Side-chain swaps in a nanobody against a DUF465 protein

The target is a DUF465 domain-containing protein from Motiliproteus: MKTKKLLSKIRAFFDSDLRDVQRQTDSLREVLDKLKKKETVLKSRLENEHDPKARKKLEKKISLVHSQRKKGLDLLKSLHLSDSPERE

The starting binder is a nanobody, numbered sequentially along the chain shown, as is the target: EVQLVESGGGVVQPGGSLRLSCAASGSIDSIFISAWYRQAPGKQRELVALIIGDDYMASADSVKGRFTISRVNAKDTVYLQMNSLRPEDTALYYCYMNVRVRGNPKSYWGQGTLVTVSS

The predicted pose of the binder on its target:
């Protein structure tokens, strides 16, 4: 599973014309769950990696995934600040 | 069926404090978003504070430093500690949750609890 594919899904939300806060929240949830799992897996791999070059490569991947998770979370916050989910 | 039950609203003097509670009844797999919204008469409903996932928290600028959201996952309960209350905080306060039930995302609203801040 490539980190770039997950990150591109977050960018698609920045570009989408989605008006329904509830649908946007549900869609972003799936991507953010996968990014959280990816970050956890990468951190576990880092704990078991002893080669300095491989460790640096893992650290860069972790930083990228963490940054994109933060952007997705900030987007969800902004979505809920701007409007609210509909009551049923 | 999941229901959100708010409690803790009431009448309080300016500068006072209240603690709102919202408990989810029924079986849920996990909570993705817990939030408090409020709506004053004649105004749009607005976000007060939210938790996303385990540890991402935020609040509206108008309540920053005065209101604190928290959650006890073992009880599926979210709280709003409201300090230094002002008359403009008078509103109907709603609990909102985005959860997963049997693998599916679902959103729920509570019925609201009234907070009145008056001298």
């Amino acid at each position: 599973m490539k980190t770039k594919k997950l990150l591109s899904k977050i960018r698609a939300f920045f570009d989408s014309d989605l008006r329904d806060v509830q649908r946007q929240t549900d869609s972003l949830r799936e991507v953010l769950d996968k990014l959280k799992k990816k970050e956890t897996v990468l951190k576990s791999r880092l704990e078991n990696e002893h080669d300095p070059k491989a460790r640096k490569k893992l650290e860069k991947k972790i930083s990228l995934v963490h940054s994109q998770r933060k952007k997705g979370l900030d987007l969800l916050k902004s979505l809920h600040l701007s409007d609210s989910p509909e009551r049923e | 069926e999941v229901q959100l039950v708010e409690s803790g609203g009431g009448v309080v003097q300016p500068g006072g404090s209240l603690r709102l509670s919202c408990a989810a009844s029924g079986s849920i797999d996990s909570i993705f978003i817990s939030a408090w919204y409020r709506q004053a008469p004649g105004k749009q409903r607005e976000l007060v504070a939210l938790i996303i996932g385990d540890d991402y928290m935020a609040s509206a600028d108008s309540v920053k430093g005065r209101f604190t959201i928290s959650r006890v996952n073992a009880k599926d309960t979210v709280y709003l500690q409201m300090n230094s209350l002002r008359p403009e905080d008078t509103a109907l306060y709603y609990c909102y949750m985005n959860v997963r039930v049997r693998g599916n995302p679902k959103s729920y609203w509570g019925q609201g609890t009234l907070v009145t801040v008056s001298s």

All structures and outcomes described here are computed predictions, and none has been measured.

The first variant, Asn98Pro in the binder's CDR3 loop, is predicted to bind far worse than the starting design. Asn98 rests against the target's Thr25 and hydrogen bonds to its Asp26 and Arg29, whereas the proline variant has no reliable placement. Proline cannot make these side-chain bonds and also restricts the backbone, either of which could be responsible.

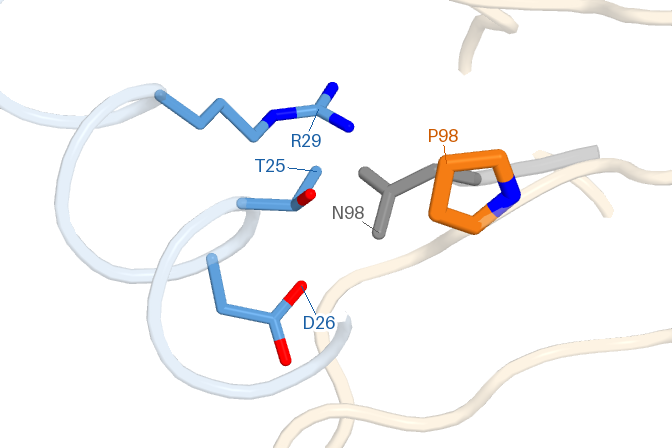
Asn98Pro is laid onto the earlier pose, with the old side chain gray, the new one orange, and target Thr25, Asp26 and Arg29 blue. The close-ups each come from a single predicted structure, whose polar contacts are dashed; the text goes by what most predictions agree on, which may be fewer bonds.

Phe32Gly, in CDR1, also comes out far behind in the prediction. The phenyl ring lies against target Arg29 and Leu76, and without it no dependable complex emerges. Glycine probably leaves that surface uncovered and loosens the loop.

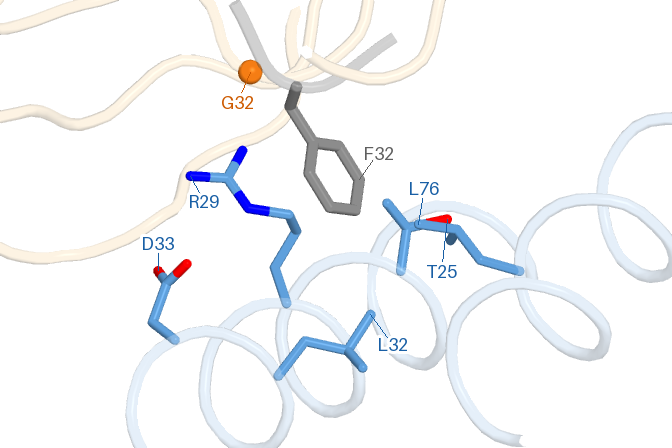
Phe32Gly is shown near target Arg29, Leu32 and Leu76.

Gly53Ser, in CDR2, is predicted to strengthen binding. Glycine has no steady partner, but serine hydrogen bonds to target Lys36 and Arg69, and its backbone also bonds to Lys36. Elsewhere, binder Asp55 gains a salt bridge to Arg69 and binder Phe32 reaches target Leu32. A small hydroxyl group seems well suited to this positively charged patch. The variant becomes the current lead, on which the next swap is made.

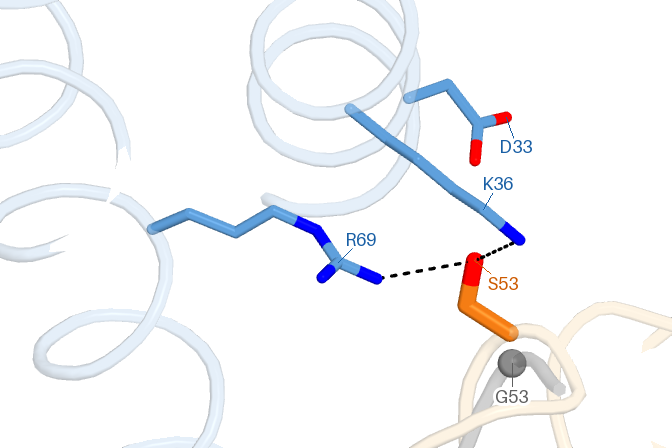
Gly53Ser is shown with target Asp33, Lys36 and Arg69.

With Asp55Asn, predicted affinity is lower than for the current lead. Asparagine is about the size of aspartate but uncharged, and the salt bridge to target Arg69 disappears with nothing in its place. Binder Ser53 also loses its backbone bond to target Lys36. So similar a replacement suggests that the charge itself matters.

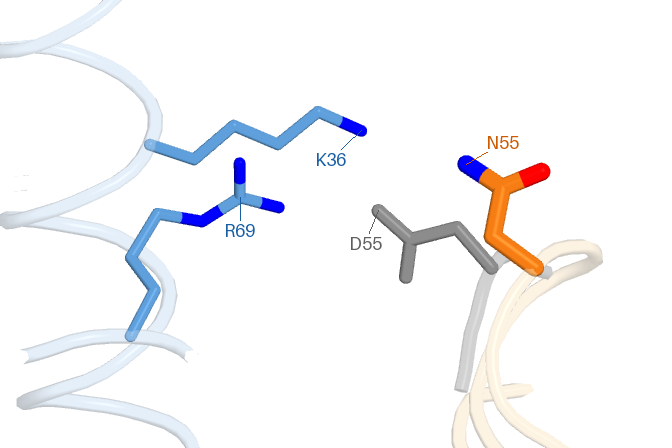
Asp55Asn appears beside target Lys36 and Arg69.

Leu50Tyr, in CDR2, is predicted to impair binding. Leucine sits against target His80, while tyrosine meets the target's Lys77 and Leu81 instead. The nanobody shifts, and despite some new contacts, its Tyr37 loses a hydrogen bond to His80. The larger ring may not fit the original arrangement.

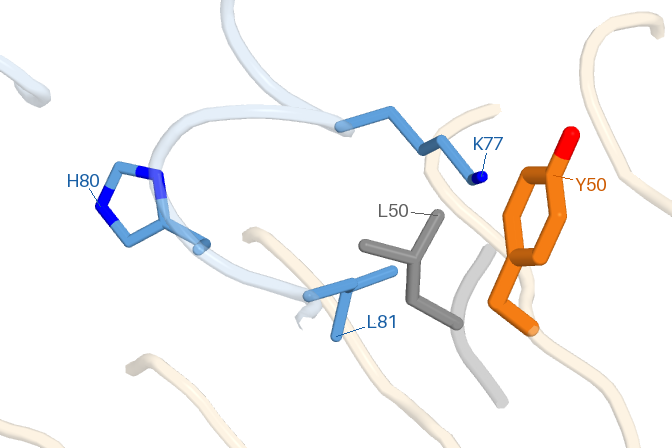
Leu50Tyr is drawn with target Lys77, His80 and Leu81.

The CDR3 pair Asn98Asp/Val101Pro comes out ahead in the prediction. Asp98 trades the neutral amide's contacts for a salt bridge to target Arg29, and Pro101 settles against target Asp26 and Arg29, where valine had no lasting contact. Binder Leu50 also picks up target Lys77. Charge pairing or a stiffer loop could each help, but their shares cannot be separated. Both swaps join Gly53Ser in the current lead.

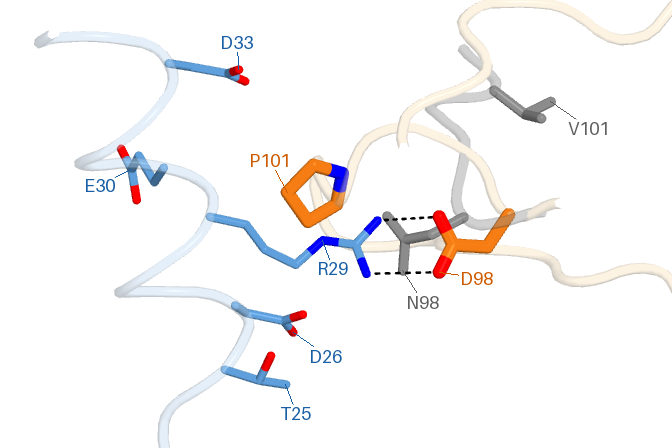
Asn98Asp/Val101Pro is shown near target Thr25, Asp26 and Arg29.

Phe32Met/Ile33Leu is predicted to weaken binding. Leu33 keeps isoleucine's contacts with target Leu76 and His80, but Met32 touches target Asp33 in place of Arg29 and Leu76. Binder Pro101 loses its packing too. The missing ring is the more obvious suspect, although neither swap is tested alone.

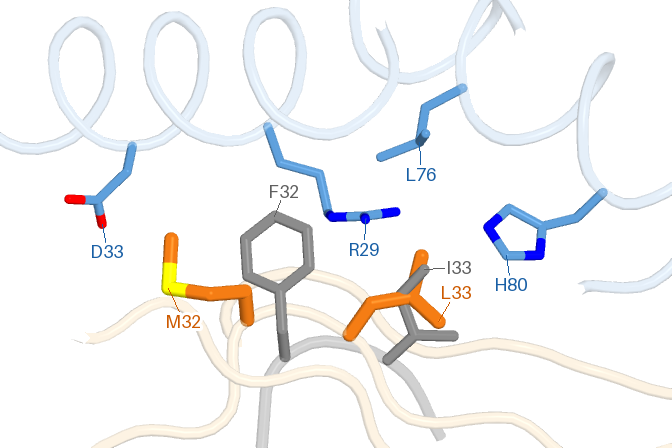
Phe32Met/Ile33Leu appears with target Arg29, Asp33, Leu76 and His80.

For Phe32Gln/Asp98Val, predicted affinity is much lower. Both original residues engage target Arg29, one by packing and one by charge, and the variant cannot be placed with confidence. Exchanging a ring for a polar chain and an acid for a hydrocarbon probably removes both holds on that arginine.

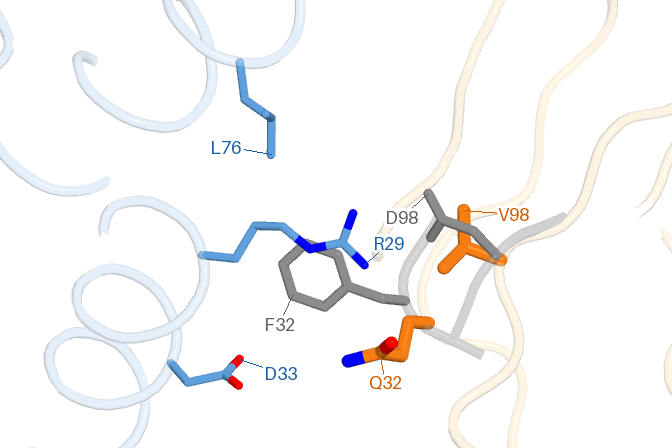
Phe32Gln/Asp98Val is overlaid on the earlier pose beside target Arg29, Asp33 and Leu76.

Tyr56Trp/Asp98Glu is predicted to bind far worse. In CDR2, Tyr56 lies along target Lys70, Leu73, Asp74 and Lys77 and hydrogen bonds to Asp74. Tryptophan keeps most of this packing but loses Lys70 and the hydrogen bond. Glu98 still pairs with target Arg29, though its extra length may disturb the loop. Either swap could contribute.

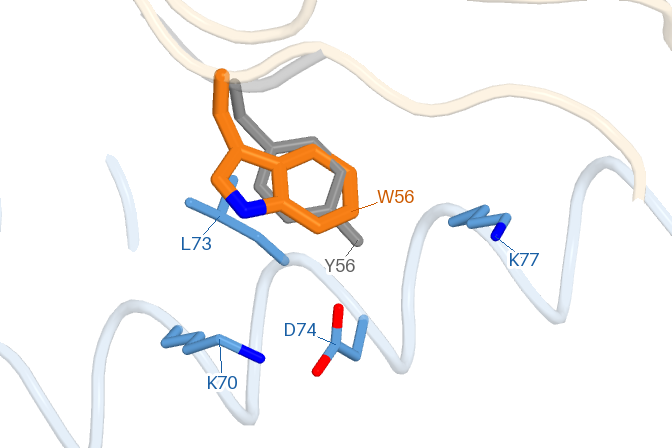
The Tyr56Trp swap is shown with target Lys70, Leu73, Asp74 and Lys77.

Phe32Val is predicted to impair binding severely. Valine only grazes target Arg29 and misses Leu76. The nanobody moves, and its Leu47 and Leu50 come away from target His80. Hydrophobic character alone appears insufficient at position 32, where the reach and flat face of the ring probably count.

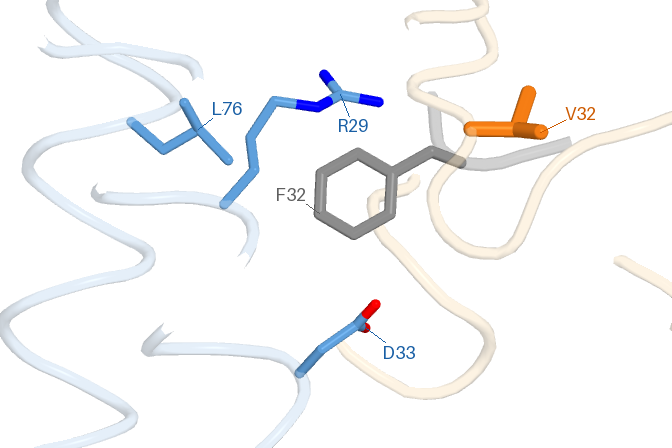
Phe32Val is drawn near target Arg29, Asp33 and Leu76.

Asp55Trp falls far behind the current lead in the prediction. The acid that pairs with target Arg69 is gone, and no trustworthy binding geometry remains. Asparagine removed the same charge at a smaller cost, so tryptophan's bulk likely adds a problem of its own.

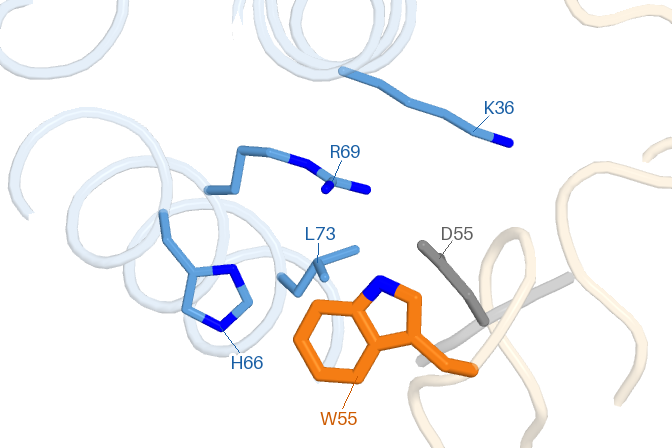
Asp55Trp appears among target Lys36, His66, Arg69 and Leu73.

Ser53Thr/Tyr56Trp is predicted to weaken binding greatly. Threonine retains a hydroxyl yet loses serine's bonds to target Lys36, perhaps because its extra methyl group is hard to accommodate. Trp56 again lacks the hydrogen bond to target Asp74, and the salt bridges from binder Asp55 and Asp98 both break. Both Trp56 variants fare badly, but each carries a second swap that may share the blame.

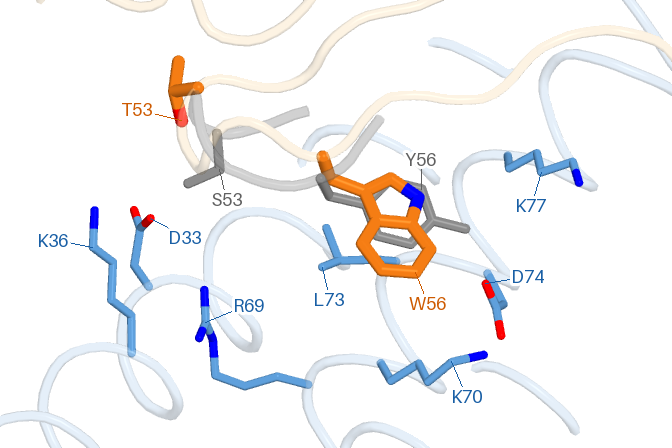
Ser53Thr/Tyr56Trp is shown with target Lys36, Arg69, Leu73 and Asp74.

Pro105Asn, in CDR3, leaves predicted affinity essentially unchanged. Neither side chain has a steady contact with the target here, which probably explains the tolerance, although a few contacts come and go elsewhere. The current lead keeps its proline.

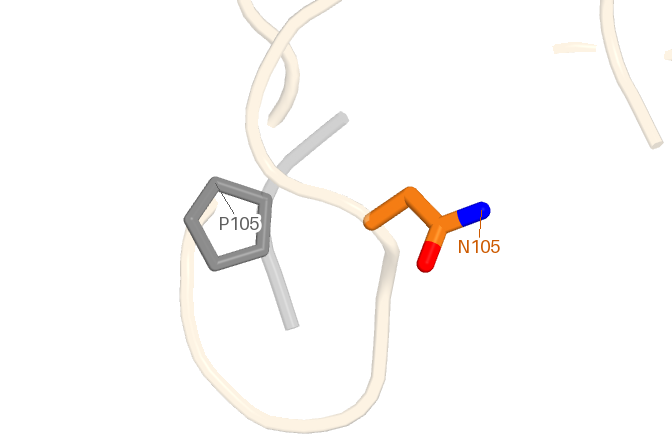
Pro105Asn is shown with no target residue near enough to draw.

With Ile52Thr, in CDR2, the nanobody is predicted to bind much worse. Isoleucine nestles against target Leu73 and Leu76, a hydrophobic patch on a helix, and the threonine variant finds no convincing position. Threonine is similarly branched but smaller and polar, so it would likely cover less of the patch while burying a hydroxyl that leucine side chains cannot bond with.

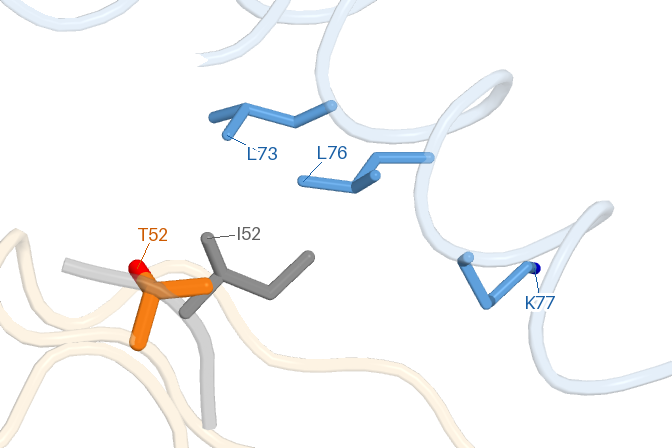
Ile52Thr is superimposed on the earlier pose near target Leu73, Leu76 and Lys77.

Arg100Leu, in CDR3, is predicted to improve binding. Arginine forms a salt bridge with target Asp33, whereas leucine fits against the target's Arg29, Glu30 and Asp33. Charged residues have hydrocarbon stems, and covering these may be worth more than the ion pair. The loop's contacts also rearrange: binder Pro101 loses its packing, and binder Arg102 gains a salt bridge to target Asp26 while approaching the like-charged Arg29. Leu100 is carried forward in the current lead.

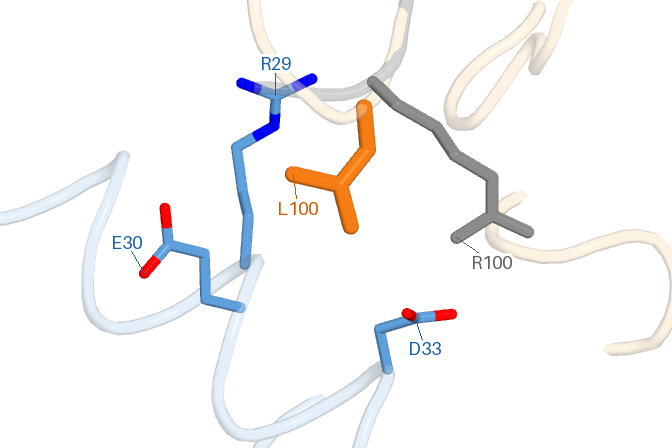
Arg100Leu is drawn with target Arg29, Glu30 and Asp33.

Phe32Asp/Tyr96Phe comes out far behind in the prediction. Asp32 makes a salt bridge to target Arg29 but gives up the ring's packing on Arg29 and Leu76. In CDR3, Phe96 only brushes target Pro85, against which tyrosine rested. Binder Arg102 also loses its bridge to target Asp26. The new charge pair apparently cannot repay these combined losses.

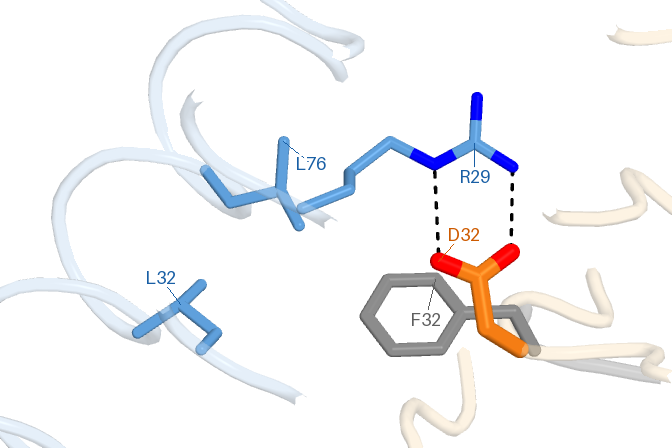
The Phe32Asp swap appears beside target Arg29, Leu32 and Leu76.

Predicted affinity is far lower for Phe32Ala/Leu100Phe. Both original side chains lean on target Arg29, and the variant's placement is too uncertain to read new contacts from. Earlier results at position 32 suggest that losing the ring could be enough, so little can be concluded about phenylalanine at 100.

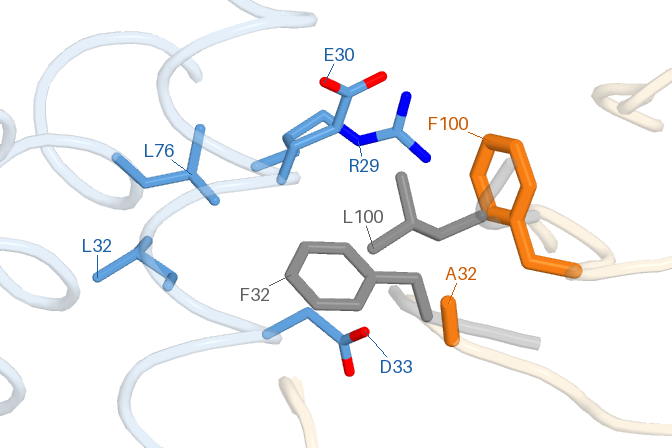
Phe32Ala/Leu100Phe is laid onto the earlier pose with target Arg29, Glu30, Asp33 and Leu76.

Asp98Glu on its own is predicted to weaken binding. Glutamate preserves the salt bridge to target Arg29 and even adds packing there. However, binder Leu100 loses target Glu30, and binder Lys106 replaces Arg102 as the partner of target Asp26. These mixed changes do not clearly explain the result, though the shorter acid may position the loop better.

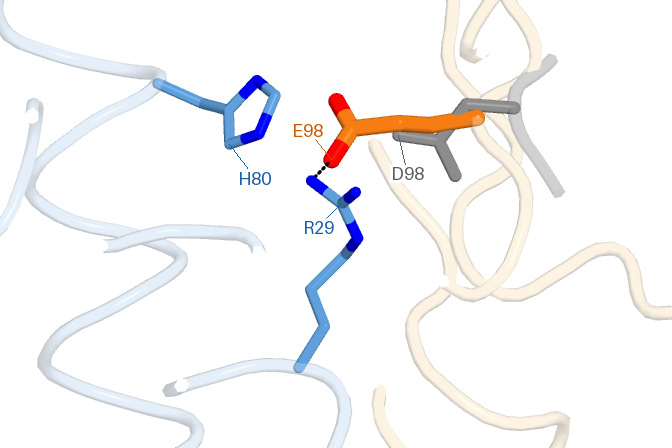
Asp98Glu is shown with target Arg29 and His80.

Tyr56Val is predicted to impair binding sharply. Valine touches target Leu73 and Lys77 but lacks tyrosine's contacts with Lys70 and Asp74, including the hydrogen bond. The nanobody shifts, and its Tyr37 loses hold of target His80 and Ser84. Tyrosine's ring and hydroxyl may together help set the orientation of the whole binder.

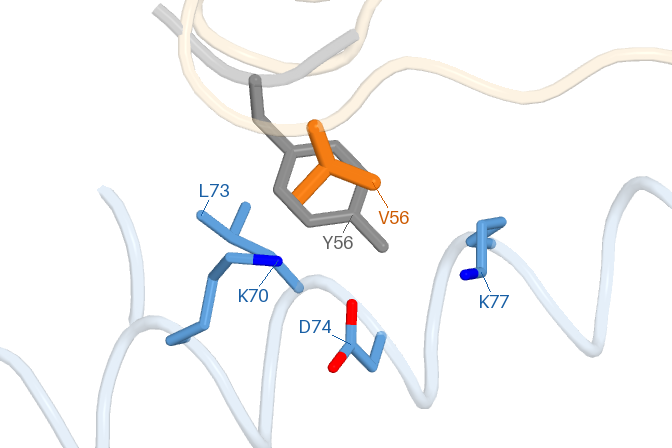
Tyr56Val is drawn beside target Lys70, Leu73, Asp74 and Lys77.

The best design overall carries Gly53Ser/Asn98Asp/Arg100Leu/Val101Pro. It is predicted to bind far better than the starting nanobody, and its interface is modelled with confidence.

Its sequence is: EVQLVESGGGVVQPGGSLRLSCAASGSIDSIFISAWYRQAPGKQRELVALIISDDYMASADSVKGRFTISRVNAKDTVYLQMNSLRPEDTALYYCYMDVLPRGNPKSYWGQGTLVTVSS

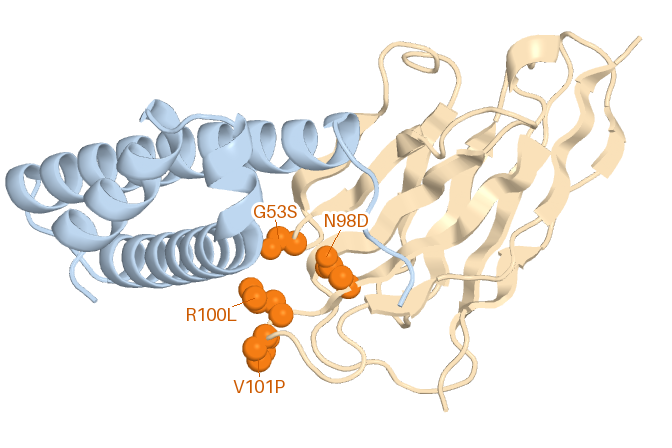
The whole final complex shows the target in pale blue and the binder in pale orange, with side chains that differ from the start as orange spheres.

Against this target, the predictions favor a hydrophobic center made of binder Phe32 on target Arg29 and Leu76, binder Ile52 on target Leu73 and Leu76, and binder Tyr56 lying along the helix and bonding to target Asp74. Beside target His80, leucine is preferred to tyrosine at binder position 50. The binder's framework residues Tyr37, Leu47 and Trp109 extend the modelled interface toward the target's C-terminal tail, but no variant tests them.

Around that center, the predictions favor short polar side chains facing the target's positive charges: serine at binder position 53 for Lys36, aspartate at 55 for Arg69 and aspartate at 98 for Arg29, the last introduced together with Pro101. At binder position 100, a leucine that packs does better than an arginine that forms a salt bridge, while 105 tolerates asparagine. The changes they disfavor are removing the ring at 32, putting a small polar residue at 52, shrinking 56, dropping the charge at 55, and placing proline or the longer glutamate at 98.